The target is an OB domain-containing replication protein A from switchgrass, Panicum virgatum, and the sequence used may be a single domain of it.

Target: MLVFTKWTKVEEVLAVPPAFPMYVYSIASQEQLQARIDSRVQFTDVIGVITAISNTGTTQTKLRQGGNTKRTVTIQTPSNILLDVVLWSERATTFPADEVLKDGQTSPQVVLFVGTLVKSFGGMSLSGSSSCKWYINPDIPDTKKLLASATAGYKANCLV

The starting design is a 90-residue minibinder: LPRIFRITDPRLRLEIYALVDGDFLFAAVRYRGGEIRSAHGMLENESVVLPVDPNRHVRAEFRLLNDDTLEIVLRDNGREIWAVRIPNVR

A model of the two together, with the target as the first chain:
């Protein structure tokens, strides 16, 4: 039985309250990353401190012009491994690089990427397309751990 | 920008937060004052399904209709017990 009642209330809000977890993620281990190389279906979530952000660029071949806009975000994971996350198309242009680089002048910036695919091109990297999203400095325990270890000796992010 | 909707129904002690960002959905549900349950997924040509009770008998189903309407249905052992449609969510 479908029930629409006068008791049902719908409202648009600006934020989710802290008691309701907003982030659904399962951060992959190094073993999981290796196991997922070139998977077309298994999404992978990663977190790390941003160490570099590229300008947007294109992948060029003799057969293609434009349409392959990309931006690479390099992160250092909790295991101190550097990972490249390549954002494609609208994800590349929407990523808030200028704000992250500005804020990164004085403090480490943590990013959680949700819904990447693990690739073997040029070594292991992660690919973020239309199903990929991110959270900058998310209010989760993993962020606090990363910030605590990264604050000592912090250096500003670099545009590459 | 993602859009966030809060849906409540006091008769079921129901509280839902649905975050919609294009085809991406994040949803968190409290049903009958129980534990908060959450899920995420892509709504393109499919639904996101979330058990909302400990015995996994009650499921919340989230589906994006062709006119940018978000449909949320609660089913108890397959029987629809509650629903809402939210227009213009993206």
């Amino acid at each position: 039985m479908l029930v629409f009642t006068k008791w049902t209330k719908v409202e648009e809000v600006l934020a989710v309250p802290p008691a309701f977890p907003m982030y659904v993620y399962s951060i992959a281990s190094q073993e999981q990353l290796q196991a997922r190389i070139d998977s077309r279906v298994q999404f992978t979530d990663v977190i790390g401190v941003i160490t570099a952000i590229s300008n947007t660029g294109t992948t060029q071949t003799k057969l293609r012009q434009g349409g392959n806009t990309k931006r690479t975000v390099t992160i250092q994971t909790p295991s101190n491994i550097l990972l490249d996350v390549v954002l494609w198309s609208e994800r590349a242009t929407t990523f808030p690089a200028d704000e992250v680089l500005k804020d990164g002048q004085t403090s480490p910036q943590v990013v959680l990427f949700v819904g990447t695919l693990v690739k073997s091109f040029g070594g292991m990297s992660l690919s973020g397309s239309s199903s990929c999203k991110w959270y900058i400095n998310p209010d989760i325990p993993d962020t606090k751990k990363l910030l605590a270890s990264a604050t000592a000796g912090y250096k500003a992010n670099c545009l590459v | 920008l993602p859009r966030i909707f809060r849906i409540t129904d006091p008769r079921l002690r129901l509280e839902i937060y649905a975050l919609v960002d294009g085809d991406f959905l994040f949803a968190a549900v409290r049903y009958r004052g129980g534990e908060i349950r959450s899920a995420h997924g892509m709504l393109e040509n499919e639904s996101v399904v979330l058990p909302v009770d400990p015995n996994r008998h009650v499921r919340a189903e989230f589906r994006l209709l062709n006119d940018d309407t978000l449909e949320i249905v609660l089913r108890d052992n397959g029987r629809e017990i509650w629903a809402v449609r939210i227009p213009n969510v993206r």

At the outset, the binder's first strand pairs with the target's strand from Lys9 to Val13. Other binder side chains meet the target's Trp7 and Thr8 at one end of that strand, and its loop through Pro17 and Phe20 beyond the other. All structures and binding effects here come from computation, and none has been measured in a laboratory.

Each candidate makes replacements in the baseline, the best binder so far.

What does leucine in place of Glu80 do? The glutamate lies against the target's Leu2 and shares a backbone hydrogen bond with its Met1.

Result: Predicted affinity is about level, and the baseline stays. Leucine only grazes Met1, while the binder's Arg11 and Ala83 pick up nearby contacts that may compensate.

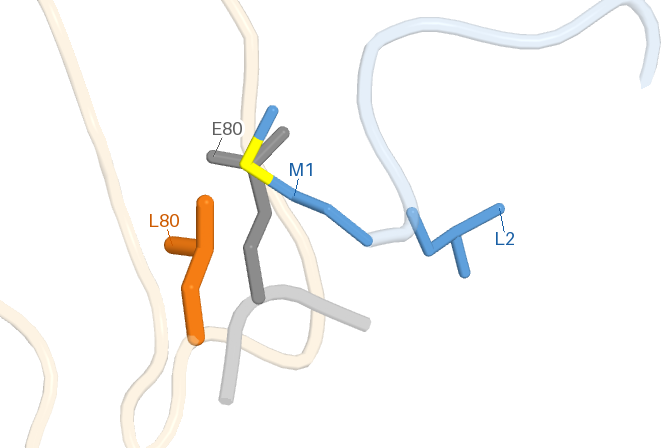
Leucine in place of Glu80 near the target's Met1 and Leu2, with the old side chain gray, the new one orange and target residues blue. Each close-up shows one of several predicted models, with close polar atoms joined by dashes; some don't hold up in repeat predictions, and the text doesn't count them.

How about tyrosine in place of Phe5, methionine in place of Phe24 and valine in place of Ile36? The originals touch the target's Glu12, Lys133 and Phe20, respectively.

Result: The trio is predicted to strengthen binding and becomes the baseline. Tyr5 and Val36 keep the same partners, Met24 meets the target's Val114, and the binder's His40 gains a hydrogen bond to the target's Asp45. Flexible methionine may fit better, though no single replacement can be credited.

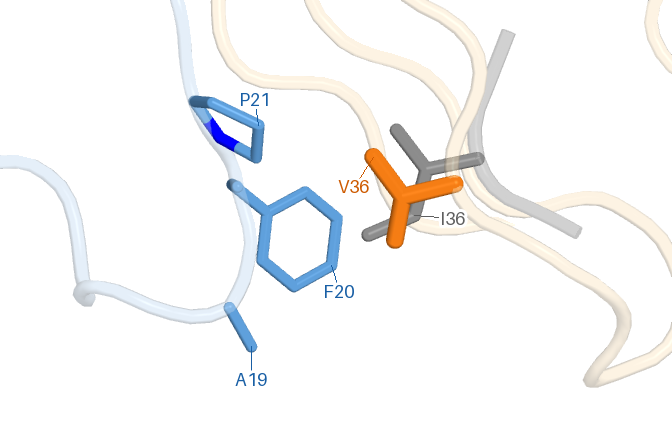
Valine in place of Ile36, beside the target's Ala19, Phe20 and Pro21.

What happens with glutamine in place of Thr8, arginine in place of Phe26 and glutamine in place of Met42? The binder's Thr8 pairs through its backbone with the target's Lys9. Phe26 rests on the target's Met22 and Tyr23, and Met42 on its Phe43 and Ser131.

Result: Predicted binding hardly changes, so none is kept. The backbone pairing survives, and Arg26 and the binder's Gln42 hydrogen-bond to the target's Tyr135 and Ser130 backbone, respectively. Losing the bond from His40 to the target's Asp45 may offset this.

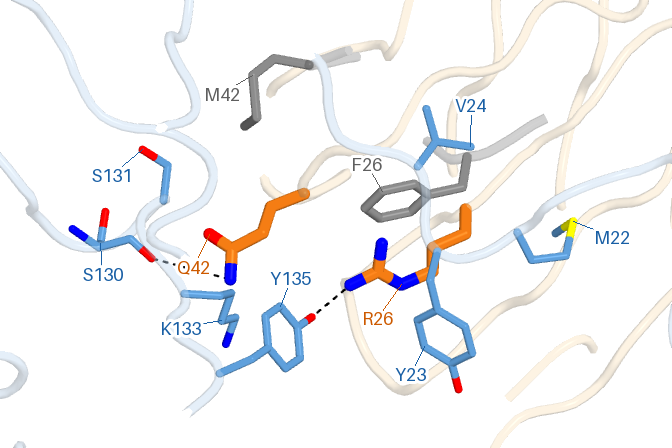
Arginine in place of Phe26 and glutamine in place of Met42, with the target's Met22, Tyr23, Ser130 and Tyr135.

What comes of serine in place of Asp9, isoleucine in place of Tyr17 and valine in place of Ala39? Asp9 touches the target's Trp7 and hydrogen-bonds to its Thr8. Tyr17 spans the target's Val13, Val16, Pro17 and Phe20, while Ala39 has no consistent partner.

Result: Predicted affinity falls, and the baseline stands. The complex is too uncertain to read contacts from. Shortening two well-connected side chains is a plausible cause.

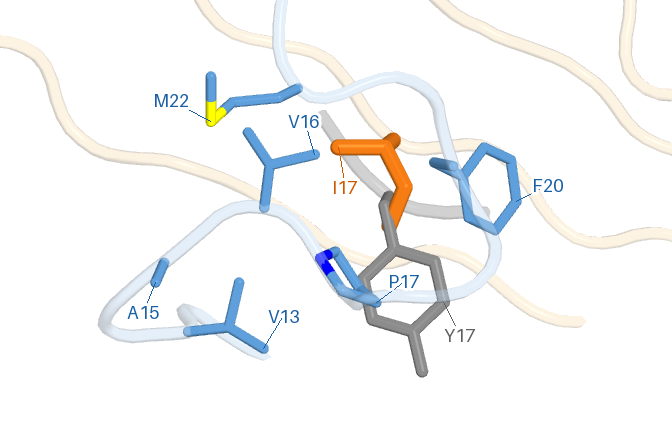
Isoleucine in place of Tyr17, among the target's Val13, Val16, Pro17 and Phe20.

What about valine in place of Ile4, phenylalanine in place of Leu19 and histidine in place of Phe26? Ile4 touches the target's Val13, Ala15 and Val16. Leu19 meets its Met22, and Phe26 its Met22 and Tyr23.

Result: The set is computed to be roughly neutral and is dropped. Val4 retains only the target's Val13 and Phe19 stays on its Met22, while His26 hydrogen-bonds to its Met22 backbone and Tyr135. New polar contacts may balance lost packing.

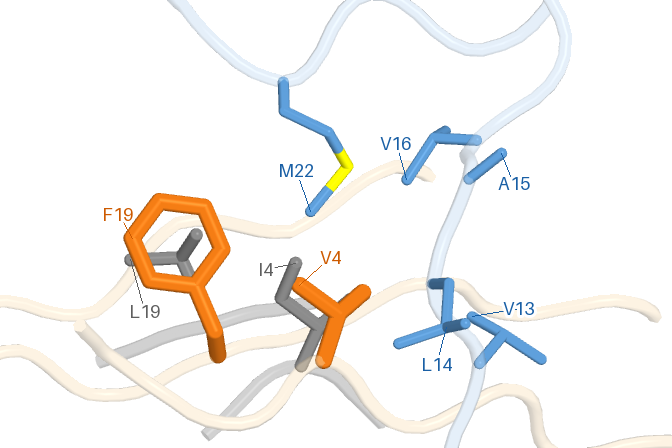
Valine in place of Ile4 and phenylalanine in place of Leu19, near the target's Val13, Ala15, Val16 and Met22.

What if arginine in place of Phe26 and glutamine in place of Met42 come with aspartate in place of Val48? Phe26 lies on the target's Met22 and Tyr23, and Met42 on its Phe43 and Ser131. Val48 makes no lasting contact.

Result: Predicted affinity rises, and all three enter the baseline. Arg26 touches the target's Met22, and Asp48 its Val41. The binder's Gln42 hydrogen-bonds to the target's Ser131, and the backbones of Gln42 and His40 pair with the target's Val41 and Phe43. This second stretch of pairing probably helps. The earlier candidate with Arg26 and Gln42 also replaced the binder's Thr8, so Asp48's share is not isolated.

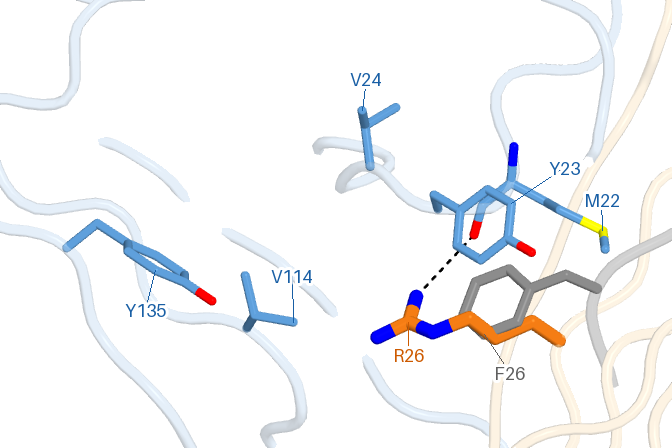
Arginine in place of Phe26, near the target's Met22, Tyr23 and Tyr135.

How does phenylalanine in place of Leu19 fare alone? In this baseline, the leucine only brushes the target's Met22.

Result: It is predicted to weaken binding sharply and is discarded. The ring reaches Met22, but the binder shifts, and His40 loses its pairing with the target's Phe43. Phe19 appeared in a neutral set earlier, so its bulk may conflict with this particular arrangement.

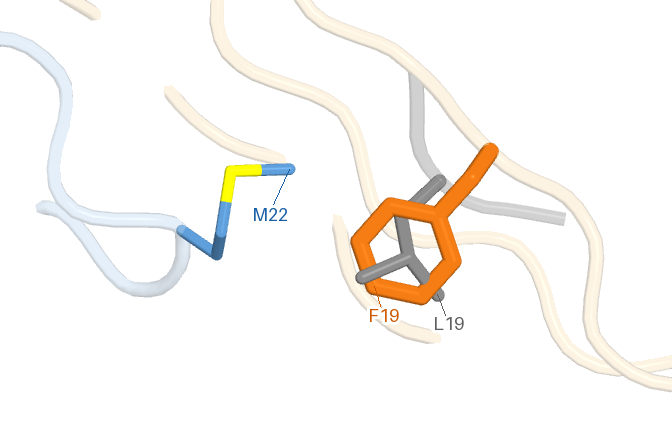
Phenylalanine in place of Leu19 by the target's Met22, with the old binder overlaid on the new pose.

What follows from lysine in place of Ile7, valine in place of Ala28 and threonine in place of Leu43? Ile7 sits on the target's Val10, Ala28 meets its Phe20 and Met22, and Leu43 skims its Val41.

Result: Predicted affinity falls steeply, with no dependable placement of the binder, and the baseline holds. A charge against Val10 or crowding near Phe20 could each be responsible.

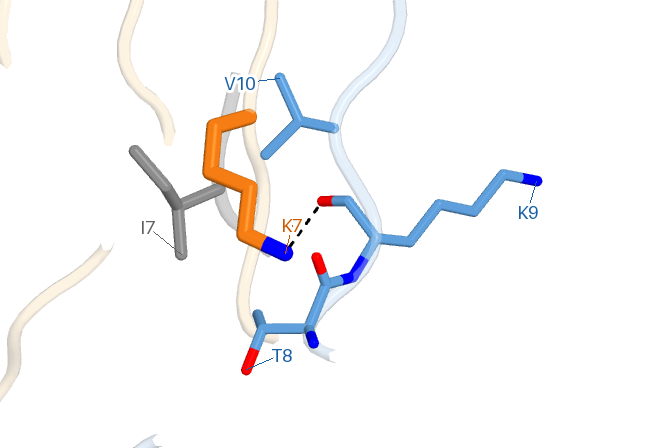
Lysine in place of Ile7, beside the target's Thr8, Lys9 and Val10.

What is the effect of alanine in place of Gly41? The glycine lightly touches the target's Val41, Gln42 and Phe43.

Result: The replacement is computed to be unfavorable, so glycine stays. Alanine finds no stable partner, and the target's Val41 loses both its backbone bond with the binder's Gln42 and its contact with Leu50. Even a methyl group seems to hold the chains apart here.

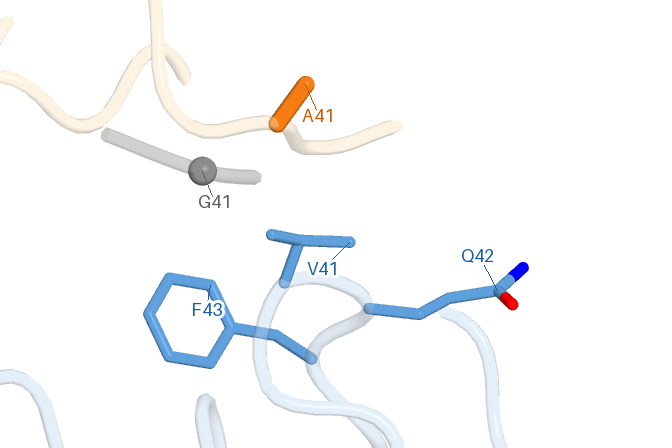
Alanine in place of Gly41, facing the target's Val41, Gln42 and Phe43.

What about glutamate in place of Asp9, asparagine in place of His40 and serine in place of Asp48? Asp9 engages the target's Trp7 and Thr8, and Asp48 its Val41. His40 pairs with its Phe43 and hydrogen-bonds to its Asp45.

Result: Together they are predicted to weaken binding and are set aside. Glu9 adds a hydrogen bond to the target's Thr5, but Asn40 no longer reaches its Asp45, and Ser48 scarcely meets its Val41. Those losses may outweigh the gain.

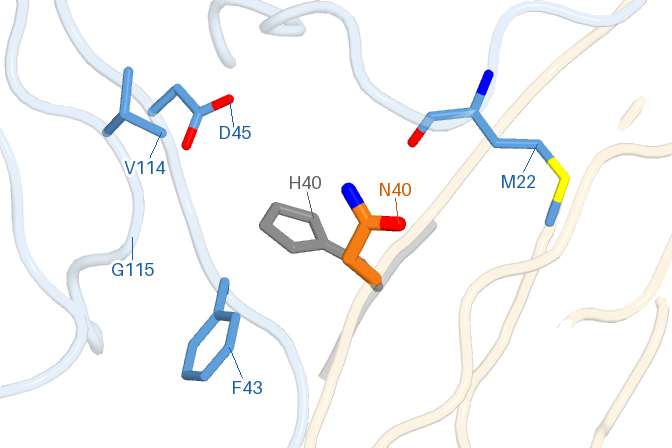
Asparagine in place of His40, near the target's Phe43 and Asp45.

Does asparagine in place of Pro51 matter? The proline makes glancing contact with the target's Gln42.

Result: Predicted affinity is essentially unchanged, and proline remains. Asparagine's contact is just as faint, suggesting a peripheral position.

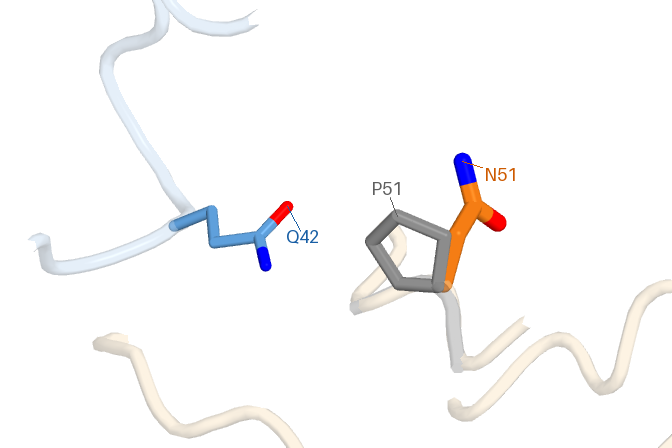
Asparagine in place of Pro51, next to the target's Gln42.

What happens with tryptophan in place of Tyr17, leucine in place of Ala27 and leucine in place of Gly41? Tyr17 covers the target's Val13, Val16, Pro17 and Phe20. Ala27 grazes its Met22, and Gly41 its stretch from Val41 to Phe43.

Result: The combination is computed to be strongly unfavorable and is dropped, with no trustworthy pose to inspect. All three add bulk, and leucine is suspect where even alanine lowered predicted affinity.

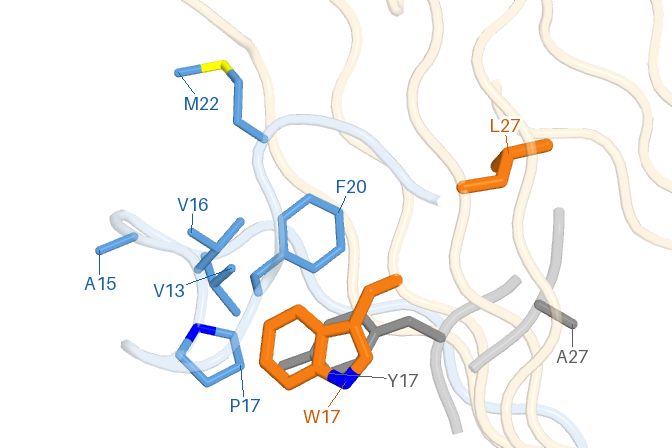
Tryptophan in place of Tyr17 and leucine in place of Ala27, with the target's Val13, Val16, Phe20 and Met22.

How do aspartate in place of Ala18, tryptophan in place of Ala28 and valine in place of Ile81 fare? Ala18 brushes the target's Met22, Ala28 rests on its Phe20 and Met22, and Ile81 has no regular target contact.

Result: Predicted affinity falls a long way, leaving the baseline as it was. Trp28 reaches the target's Pro17, Ala19, Phe20 and Pro21, but the binder moves, and its Glu15 and Arg30 lose Phe20. The large ring may displace its neighbors, though the other replacements could contribute.

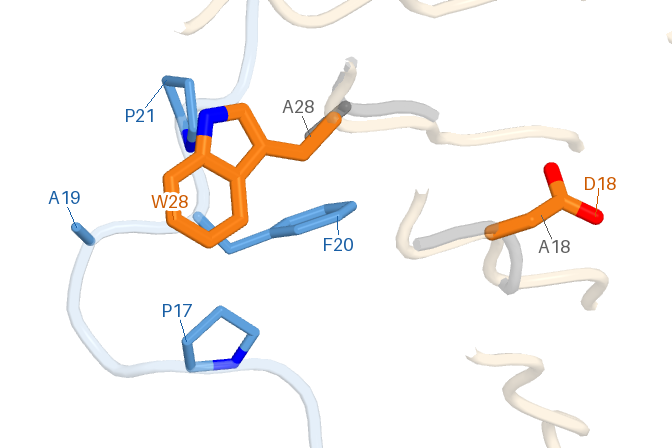
Tryptophan in place of Ala28 and aspartate in place of Ala18 near the target's Phe20 and Pro21, with the old binder overlaid on the new pose.

What does tyrosine in place of Ser38 do? The serine is only just in contact with the target's Pro21 and Ser26.

Result: It is predicted to strengthen binding and joins the baseline. Tyrosine lies against the target's Met22, Tyr23 and Ser26 and hydrogen-bonds to the Tyr23 backbone. It appears to fill space that serine left open while satisfying a polar group.

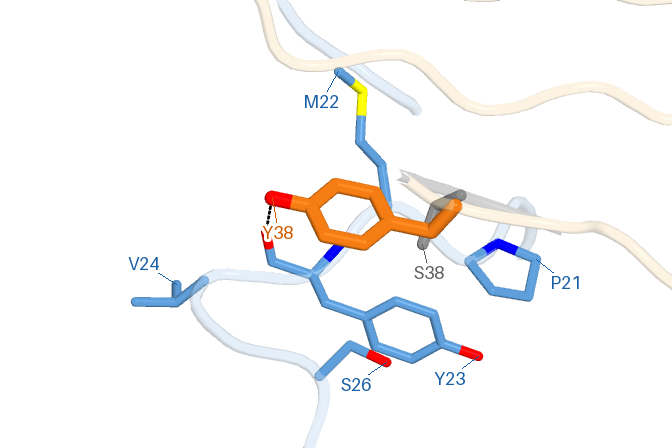
Tyrosine in place of Ser38, beside the target's Met22, Tyr23 and Ser26.

What comes of tyrosine in place of Arg11, tryptophan in place of Met24 and serine in place of Val84? The originals contact the target's Trp7, Phe43 and Thr8, respectively.

Result: These are predicted to weaken binding greatly, and none is retained. The binder's position is too uncertain to explain the loss through contacts.

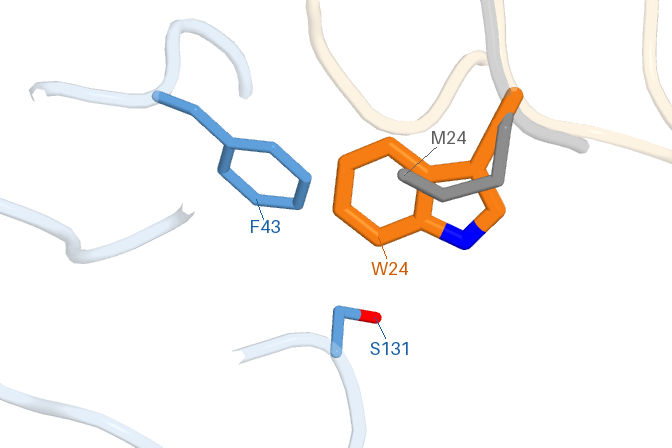
Tryptophan in place of Met24 near the target's Phe43 and Ser131, with the variant overlaid on the earlier design's pose.

What about lysine in place of Ile86? The isoleucine rests against the target's Val10.

Result: Predicted affinity falls sharply, so isoleucine stays. Lysine still touches Val10, while the binder's Arg30 loses the target's Phe20. Putting a charge in a nonpolar contact is the likely cost.

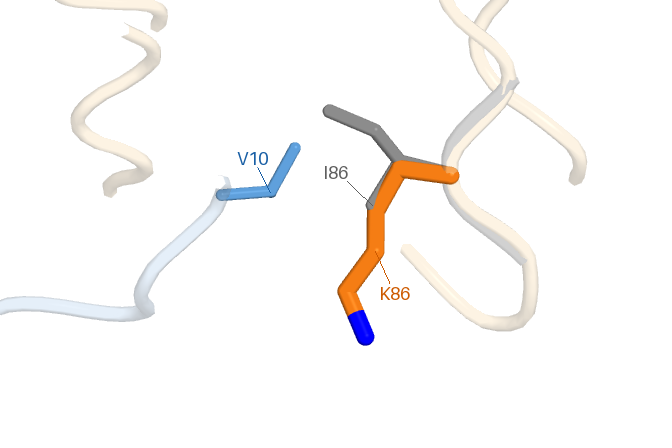
Lysine in place of Ile86, against the target's Val10.

The best design overall carries Tyr5, Met24, Arg26, Val36, Tyr38, Gln42 and Asp48. Its modelled interface is confident, and its predicted binding is far stronger than the start's.

Final design: LPRIYRITDPRLRLEIYALVDGDMLRAAVRYRGGEVRYAHGQLENESDVLPVDPNRHVRAEFRLLNDDTLEIVLRDNGREIWAVRIPNVR

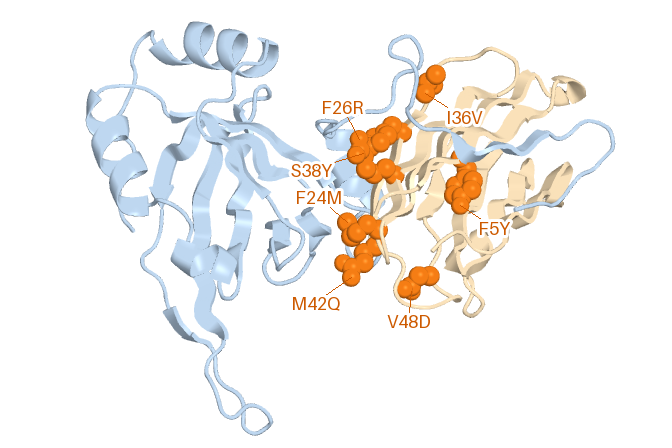
The final complex, with the target pale blue, the binder pale orange and side chains that differ from the start as orange spheres.

The predictions favor a binder that pairs backbones with the target in two places. Binder positions 4, 6 and 8 run along the target's Val13, Glu11 and Lys9, with Arg3 and Arg6 forming salt bridges to its Glu12 and Glu11. Positions 40 and 42 pair with the target's Phe43 and Val41, with glycine between them. In the final model, the binder's His40, Gln42 and Asp48 add polar links to the target's Asp45, Ser131 and Arg40.

Between these stretches, the predictions favor nonpolar cover for the target's Val10, from Ile7 and Ile86, and tyrosine at 38 against its Met22 and Tyr23. Tyr17 and a small Ala28 appear to suit the target's Phe20 loop, and Asp9 its Trp7 and Thr8, though these were only replaced in groups. They argue against a charge at 86, a side chain at 41 and, in this arrangement, an aromatic ring at 19.